The target is a Por secretion system C-terminal sorting domain-containing protein from Maribacter. Its binding site lies across β-strands and adjoining loops, where hydrophobic side chains are interspersed with asparagines.

Target sequence, possibly one domain of the protein: MKNVLLYFIFITTIHVGFSQSNKHEISVDIKNTIKIKVFPNPATNVINVLGLNNSPNASIIITDIYGTQVISHQWVINHNALNIPINKLEKGIYLITIQTEHQNIHRKFFKE

Starting minibinder, 64 residues: MINGILIYVYQDGNKLIISYEKVTISLDEFVEIMKKTPDNTQVFFVESEEELDEIIEFYKEKYQ

Predicted starting complex, target first:
Amino acid sequence: MKNVLLYFIFITTIHVGFSQSNKHEISVDIKNTIKIKVFPNPATNVINVLGLNNSPNASIIITDIYGTQVISHQWVINHNALNIPINKLEKGIYLITIQTEHQNIHRKFFKE
Amino acid sequence: MINGILIYVYQDGNKLIISYEKVTISLDEFVEIMKKTPDNTQVFFVESEEELDEIIEFYKEKYQ
Repeated sequence: MKNVLLYFIFITTIHVGFSQSNKHEISVDIKNTIKIKVFPNPATNVINVLGLNNSPNASIIITDIYGTQVISHQWVINHNALNIPINKLEKGIYLITIQTEHQNIHRKFFKE
Repeated sequence: MINGILIYVYQDGNKLIISYEKVTISLDEFVEIMKKTPDNTQVFFVESEEELDEIIEFYKEKYQ
């Protein structure tokens, strides 16, 4: 048994003090830097949610198409992500709602 | 038992470390791993290389 691939990502920020001469007013929307991603879709056992702000207590609610809460839990968001077991959900369409101090996220997924 | 990839993501100084290995575990075992994982570490269990690649690409984009 072999081929455990270890990927180490080294990010060295080399700031070449680059200054563009046309830089007068730049408004950077930090929210547009990292897009919320929910996958896989369809999902079987777990779903991933990426692009979240870190939070020590996020409220996660999953509802079915009738609005019935099927999962309700508080989780810690570390490194901008959640990985949620969903194996007990029946096949169907669900809405996941993630609420923190800074975000209120709604996304649909299909459970297989 | 589910064939998948167990992924750990944590920061060490100014570096983000992504460590992963192929495993065959139950979801009950995965839940136990989640409970035992320190707060400074994110753990994922995914069933495909495509999911692994998406997670790696997300963190590369965030830290570049």

The structures and binding changes that follow are all computed predictions, not measurements. At the start, the binder's first helix lies against target Trp75, Pro85 and Asn87, its third strand meets Ala81 and Asn83, and its second helix covers Phe39 and Leu50. Each mutant is made from the working design, the best binder so far, and compared with it.

## Mutant 1: position 15

Lys15→Glu is predicted to enhance affinity for the target. Neither side chain makes a steady target contact from this position in the second strand, and binder Lys62 loses its contact with target Ile34, so the contacts do not explain the gain. Glu15 is carried forward.

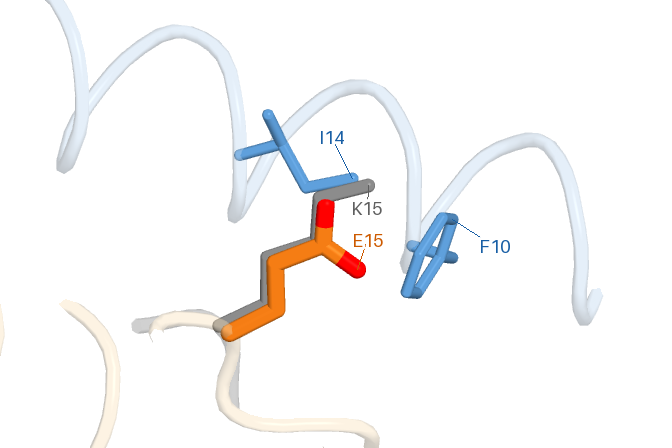
Lys15→Glu with the old binder laid onto the new pose, showing the old side chain in gray, the new in orange, and target Phe10 and Ile14 in blue. These views use one predicted model apiece and draw its polar contacts as dashes; some don't hold up in repeat predictions, and the text doesn't count them.

## Mutant 2: positions 47 and 64

Modelling Glu47→Asp with Gln64→Leu suggests much poorer binding, and the mutant cannot be placed reliably. Both positions lie in loops. Binder Glu47 hydrogen-bonds to target Asn45, while Gln64 has no steady partner. The shorter aspartate may fail to reach Asn45, although either mutation could be responsible. Neither is kept.

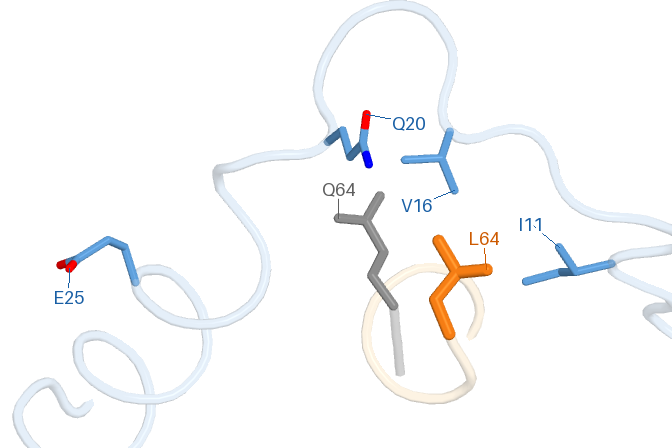
Gln64→Leu with target Ile11, Val16, Gln20 and Glu25.

## Mutant 3: positions 30 and 51

Together, Phe30→Tyr and Glu51→Lys sharply decrease predicted affinity, leaving the binding geometry uncertain. In the working design, which stands, first-helix Phe30 rests on target Pro85. Second-helix Glu51 lies against target Phe39 and Pro40 and hydrogen-bonds to Asn48. An added hydroxyl could disturb the former site, and charge reversal the latter.

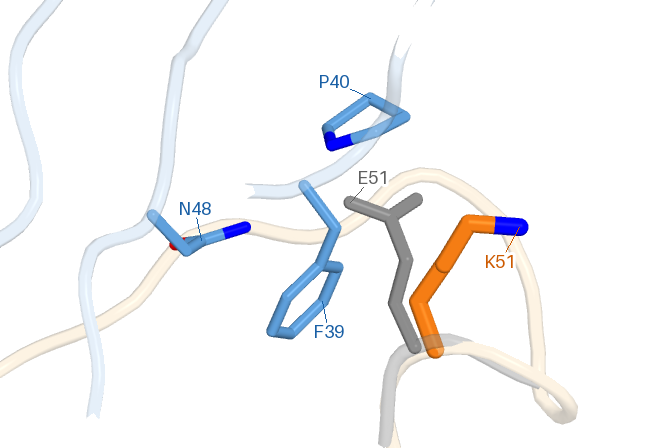
Glu51→Lys with target Phe39, Pro40 and Asn48.

## Mutant 4: positions 55 and 64

Following Ile55→Leu and Gln64→Lys, modelled binding is severely impaired, and no dependable complex emerges. Binder Ile55 only grazes target Phe39, Asn48 and Leu50, and Gln64 has no steady contact. Leucine's different branching might unsettle the second helix, but such light contacts explain little. Both mutations are dropped.

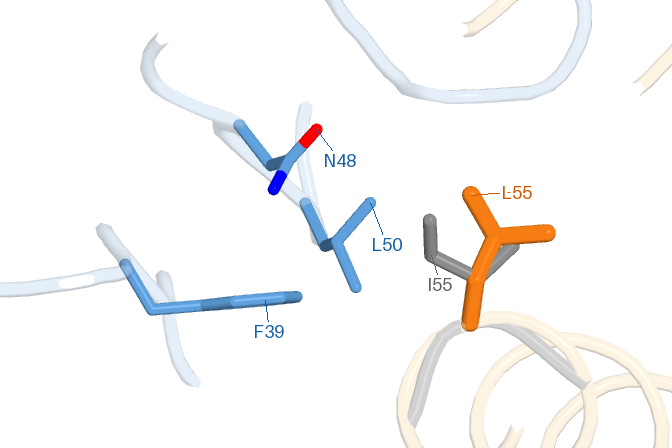
Ile55→Leu laid onto the earlier design's pose, with target Phe39, Asn48 and Leu50.

## Mutant 5: positions 30 and 42

With Phe30→Leu and Gln42→Lys, predicted recognition of the target is far poorer, and the binder's placement is unresolved. The mutations remove the aromatic ring from target Pro85 and introduce a charge where the binder's third strand meets target His79 and Ala81. Either could be costly, and neither is retained.

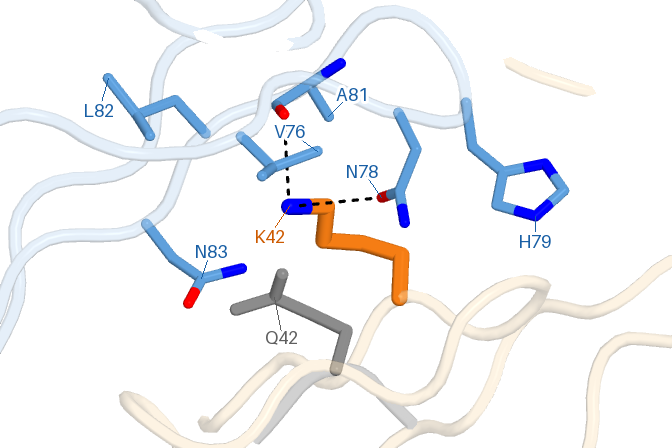
Gln42→Lys with target residues including His79, Ala81 and Asn83.

## Mutant 6: positions 20 and 58

For Tyr20→Phe with Phe58→Tyr, the computed verdict is much worse binding, without a trustworthy pose. Second-strand Tyr20 only brushes target Asn3 and Leu5, whereas second-helix Phe58 sits against target Leu50, Gly51 and Asn80. That patch may have no room for a hydroxyl. The working design is unchanged.

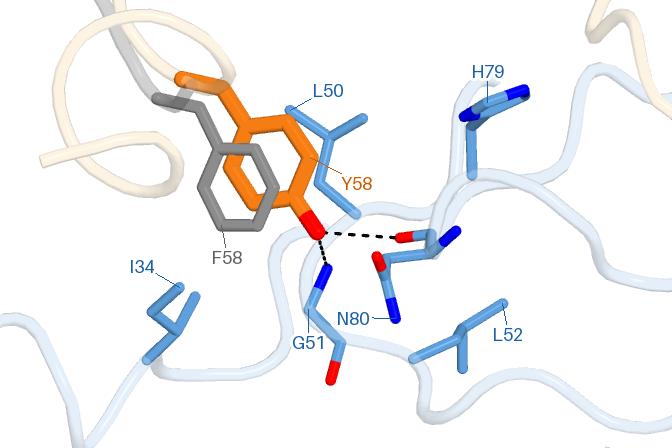
Phe58→Tyr with target residues including Ile34, Leu50, Gly51 and Asn80.

## Mutant 7: positions 20 and 51

Tyr20→Asp with Glu51→Asp is predicted to enhance affinity. The binder shifts, leaving its Asp20 in light contact with target Val4. Binder Asp51 stays against target Phe39 but gives up Pro40 and the hydrogen bond to Asn48, so that bond appears dispensable. These local contacts do not account for the gain. Both aspartates enter the working design.

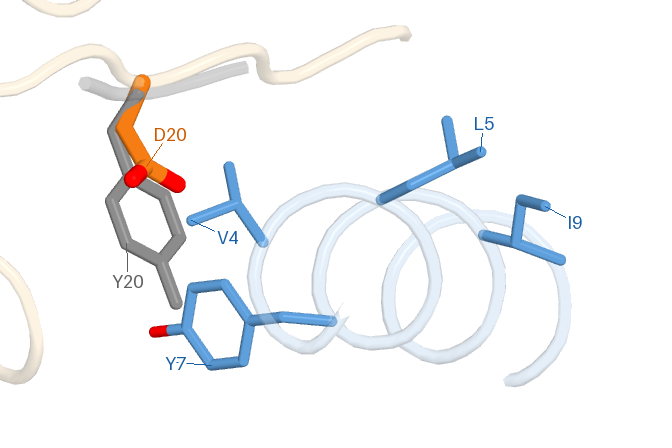
Tyr20→Asp with target Val4, Leu5, Tyr7 and Ile9.

## Mutant 8: positions 30 and 61

Modelling Phe30→Leu with Glu61→Lys suggests much poorer binding. Binder Phe30 covers target Asn83 and Pro85, but leucine merely skims Val46. As the pose shifts, binder Met34 trades target Trp75 for Asn83, and binder Tyr63 reaches target Ile26. Second-helix position 61 has no steady contact either way, making the lost ring the likelier cause. The pair is discarded.

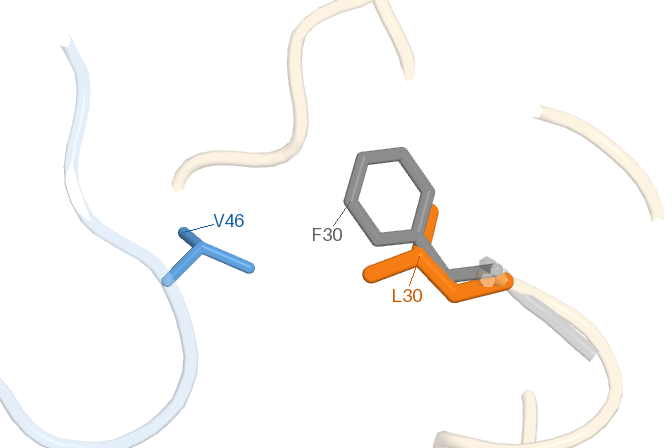
Phe30→Leu with target Val46, the old binder laid onto the new pose.

## Mutant 9: positions 17 and 43

Ile17→Tyr and Val43→Leu greatly decrease predicted affinity. Binder position 17 still has no steady partner, and position 43 still grazes target Asn83, so the contacts offer no explanation. Both mutations remove β-branched residues from strands, where such residues are generally favored, and the cost may lie in the binder's own fold. Neither is kept.

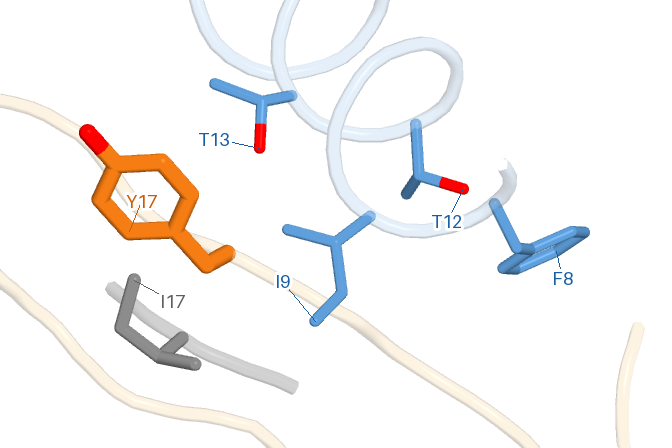
Ile17→Tyr with target Phe8, Ile9, Thr12 and Thr13.

## Mutant 10: positions 15 and 51

Following Glu15→Gln and Asp51→Gly, modelled binding is badly impaired, with no reliable arrangement of the two chains. Binder Glu15 has no steady contact, but Asp51 lies against target Phe39. Glycine removes that side chain and tends to destabilize helices, a plausible contribution to the loss. Both acidic residues stay.

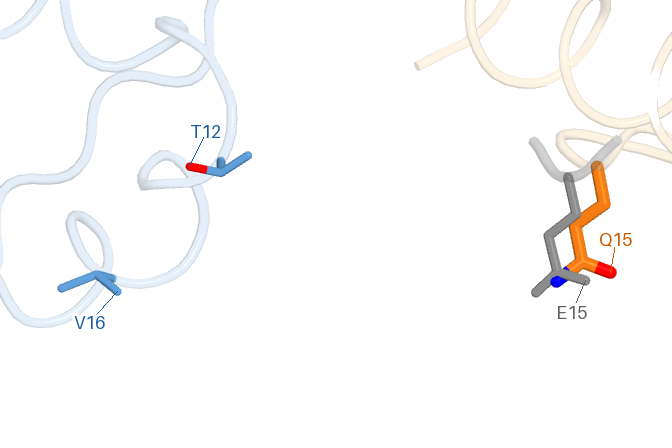
Glu15→Gln with target Thr12 and Val16.

## Mutant 11: positions 51 and 54

With Asp51→Ala and Glu54→Leu, predicted recognition is far poorer. Both new second-helix side chains still meet target Phe39, but the salt bridge from binder Glu54 to target Lys37 disappears. The cost could come from that bridge, the charge at position 51 or the new shapes. The mutant is set aside.

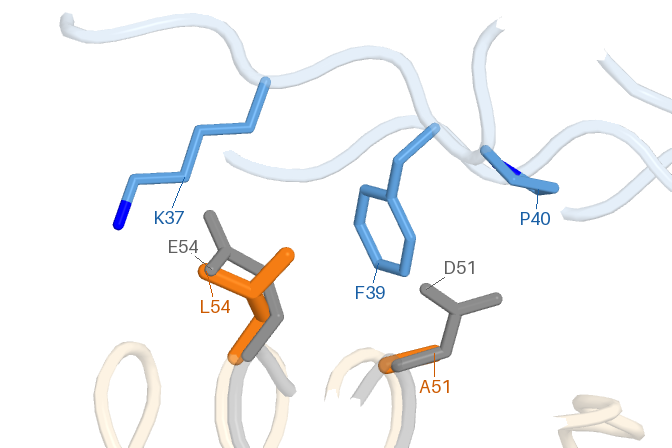
Glu54→Leu and Asp51→Ala with target Lys37, Phe39 and Pro40.

## Mutant 12: positions 21 and 27

For Glu21→Arg with Leu27→Met, the computed verdict is greatly improved binding. First-helix Met27 keeps leucine's contacts with target Asn45 and Asn87 and adds Val46 and Pro85, while binder Val31 also reaches Pro85. Second-strand position 21 has no steady contact before or after. Methionine's longer, flexible chain probably fills this patch better, though its effect is not isolated. Both mutations are carried forward.

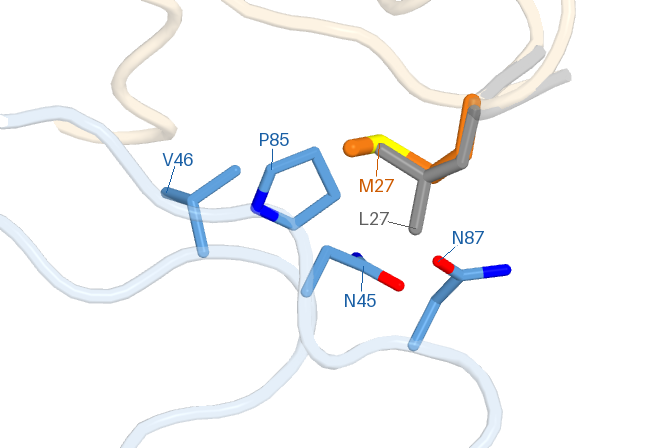
Leu27→Met with target Asn45, Val46, Pro85 and Asn87.

## Mutant 13: positions 54 and 62

Glu54→Ile with Lys62→Leu, both in the second helix, is predicted to enhance affinity. Ile54 lies against target Lys37 and Phe39 without a salt bridge, suggesting that losing the bridge does not alone explain mutant 11. Leu62 gives up a hydrogen bond to target Asn80 but still touches it, adding Lys31, Ile34 and a backbone hydrogen bond with Asn32.

Binder Arg21, Glu61 and Tyr63 also gain contacts with target Ser21, Asn32 and Ile26, respectively. Broader packing may outweigh the lost polar interactions. Both mutations are kept.

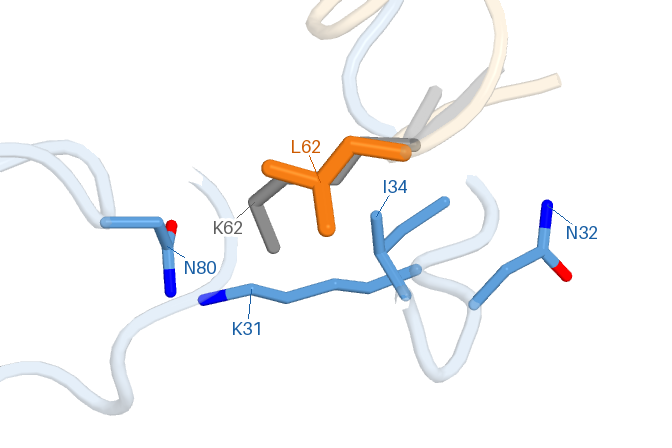
Lys62→Leu with target Lys31, Asn32, Ile34 and Asn80, the old binder laid onto the new pose.

## Mutant 14: positions 8 and 19

Modelling Tyr8→Phe with Ser19→Arg suggests essentially unchanged binding. First-strand position 8, previously without a steady partner, now brushes the target's Phe8 and Ile11. Second-strand Ser19 grazes target Asn22, whereas arginine lies against target Lys23, where charge repulsion may cancel the added packing. The working design stands.

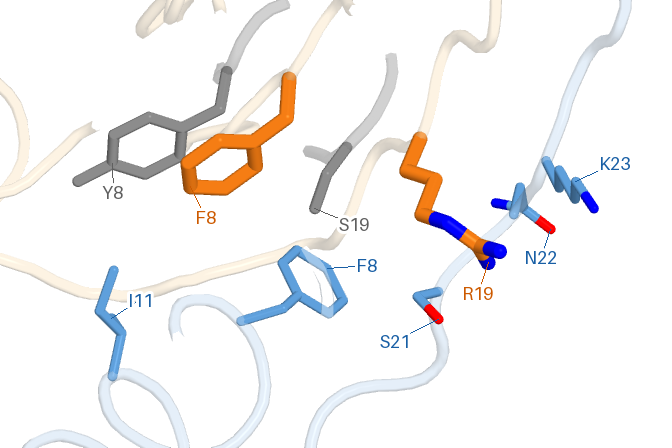
Ser19→Arg and Tyr8→Phe with target Phe8, Ile11, Ser21, Asn22 and Lys23.

## Mutant 15: positions 11 and 30

Gln11→Glu and Phe30→Leu decrease predicted affinity. First-strand position 11 leaves target Val28 for a glancing contact with His79, and position 30 again exchanges target Asn83 and Pro85 for a light touch on Val46. The shifted binder gains contacts with target Val46, Asn48 and Asn83, but its Asn14, Leu16 and Ile17 lose target Val28, Ile26 and Lys23, respectively. The losses apparently dominate, and neither mutation is kept.

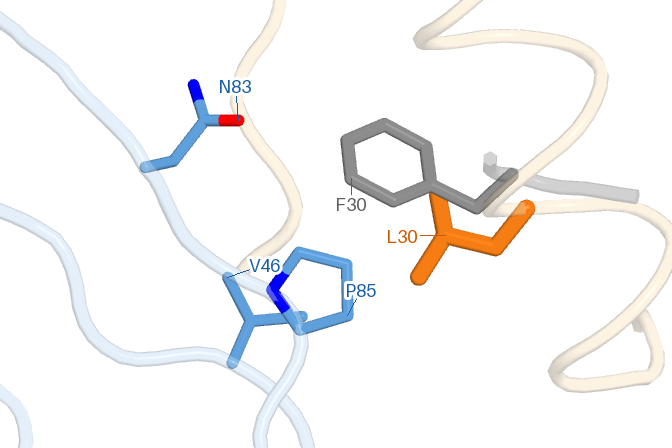
Phe30→Leu with target Val46, Asn83 and Pro85.

## Mutant 16: positions 27 and 61

Following Met27→Thr and Glu61→Ser, the modelled complex shows severely impaired binding. Thr27 hydrogen-bonds to target Asn87 but seems too short to reach Asn45, Val46 and Pro85, and Ser61 lacks the backbone hydrogen bond to target Asn32. Elsewhere, new contacts with target Val46 and Asn83 accompany losses at Ile26 and Val28. The pair is dropped.

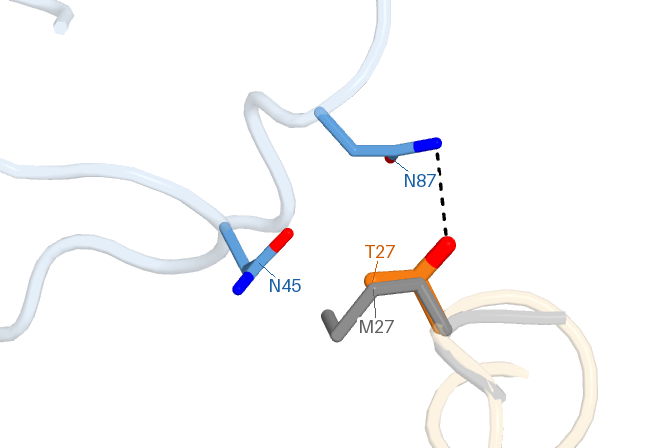
Met27→Thr with target Asn45 and Asn87, the old binder laid onto the new pose.

## What the target wants from a binder

The best design is mutant 13, which has a confidently modelled interface and is predicted to bind far better than the start. It carries Lys15→Glu, Tyr20→Asp, Glu21→Arg, Leu27→Met, Glu51→Asp, Glu54→Ile and Lys62→Leu.

Final sequence: MINGILIYVYQDGNELIISDRKVTISMDEFVEIMKKTPDNTQVFFVESEEDLDIIIEFYKELYQ

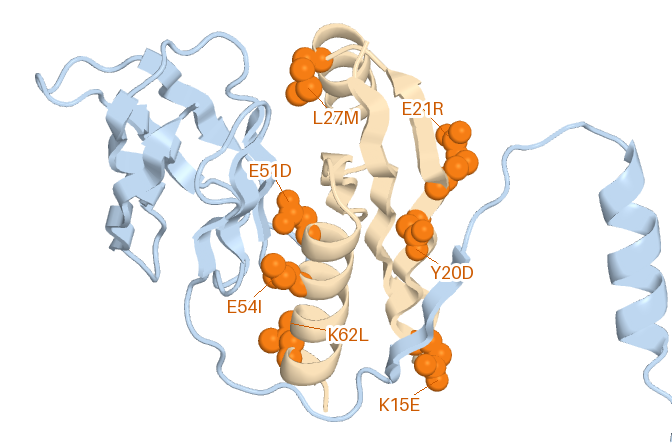
The final complex, with the target pale blue, the binder pale orange and the side chains that differ from the start as orange spheres.

The predictions favor broad hydrophobic coverage around target Pro85, supplied by a flexible Met27, an aromatic Phe30, Val31 and Met34. On the binder's second helix, they favor an acidic residue at position 51 and isoleucines at 54 and 55 against target Phe39, with Phe58 on target Leu50 and Leu62 on target Ile34.

Hydrogen bonds flank this packing. In the final model, binder Asn14, Leu16, Ile18 and Asp20 pair through their backbones with target Val28, Ile26, His24 and Asn22. Binder Phe45 bonds through its backbone to target Asn83, and binder Glu47 bonds to target Asn45.

The predictions disfavor replacing binder Phe30, shortening positions 27 or 47, removing the acid at 51, placing lysine at 42 or tyrosine at 58, and giving up β-branching at 17, 43 or 55. Each of these changes comes with a second mutation, so the individual preferences remain inferences. The most consistent are phenylalanine at position 30 and an acidic side chain at position 51.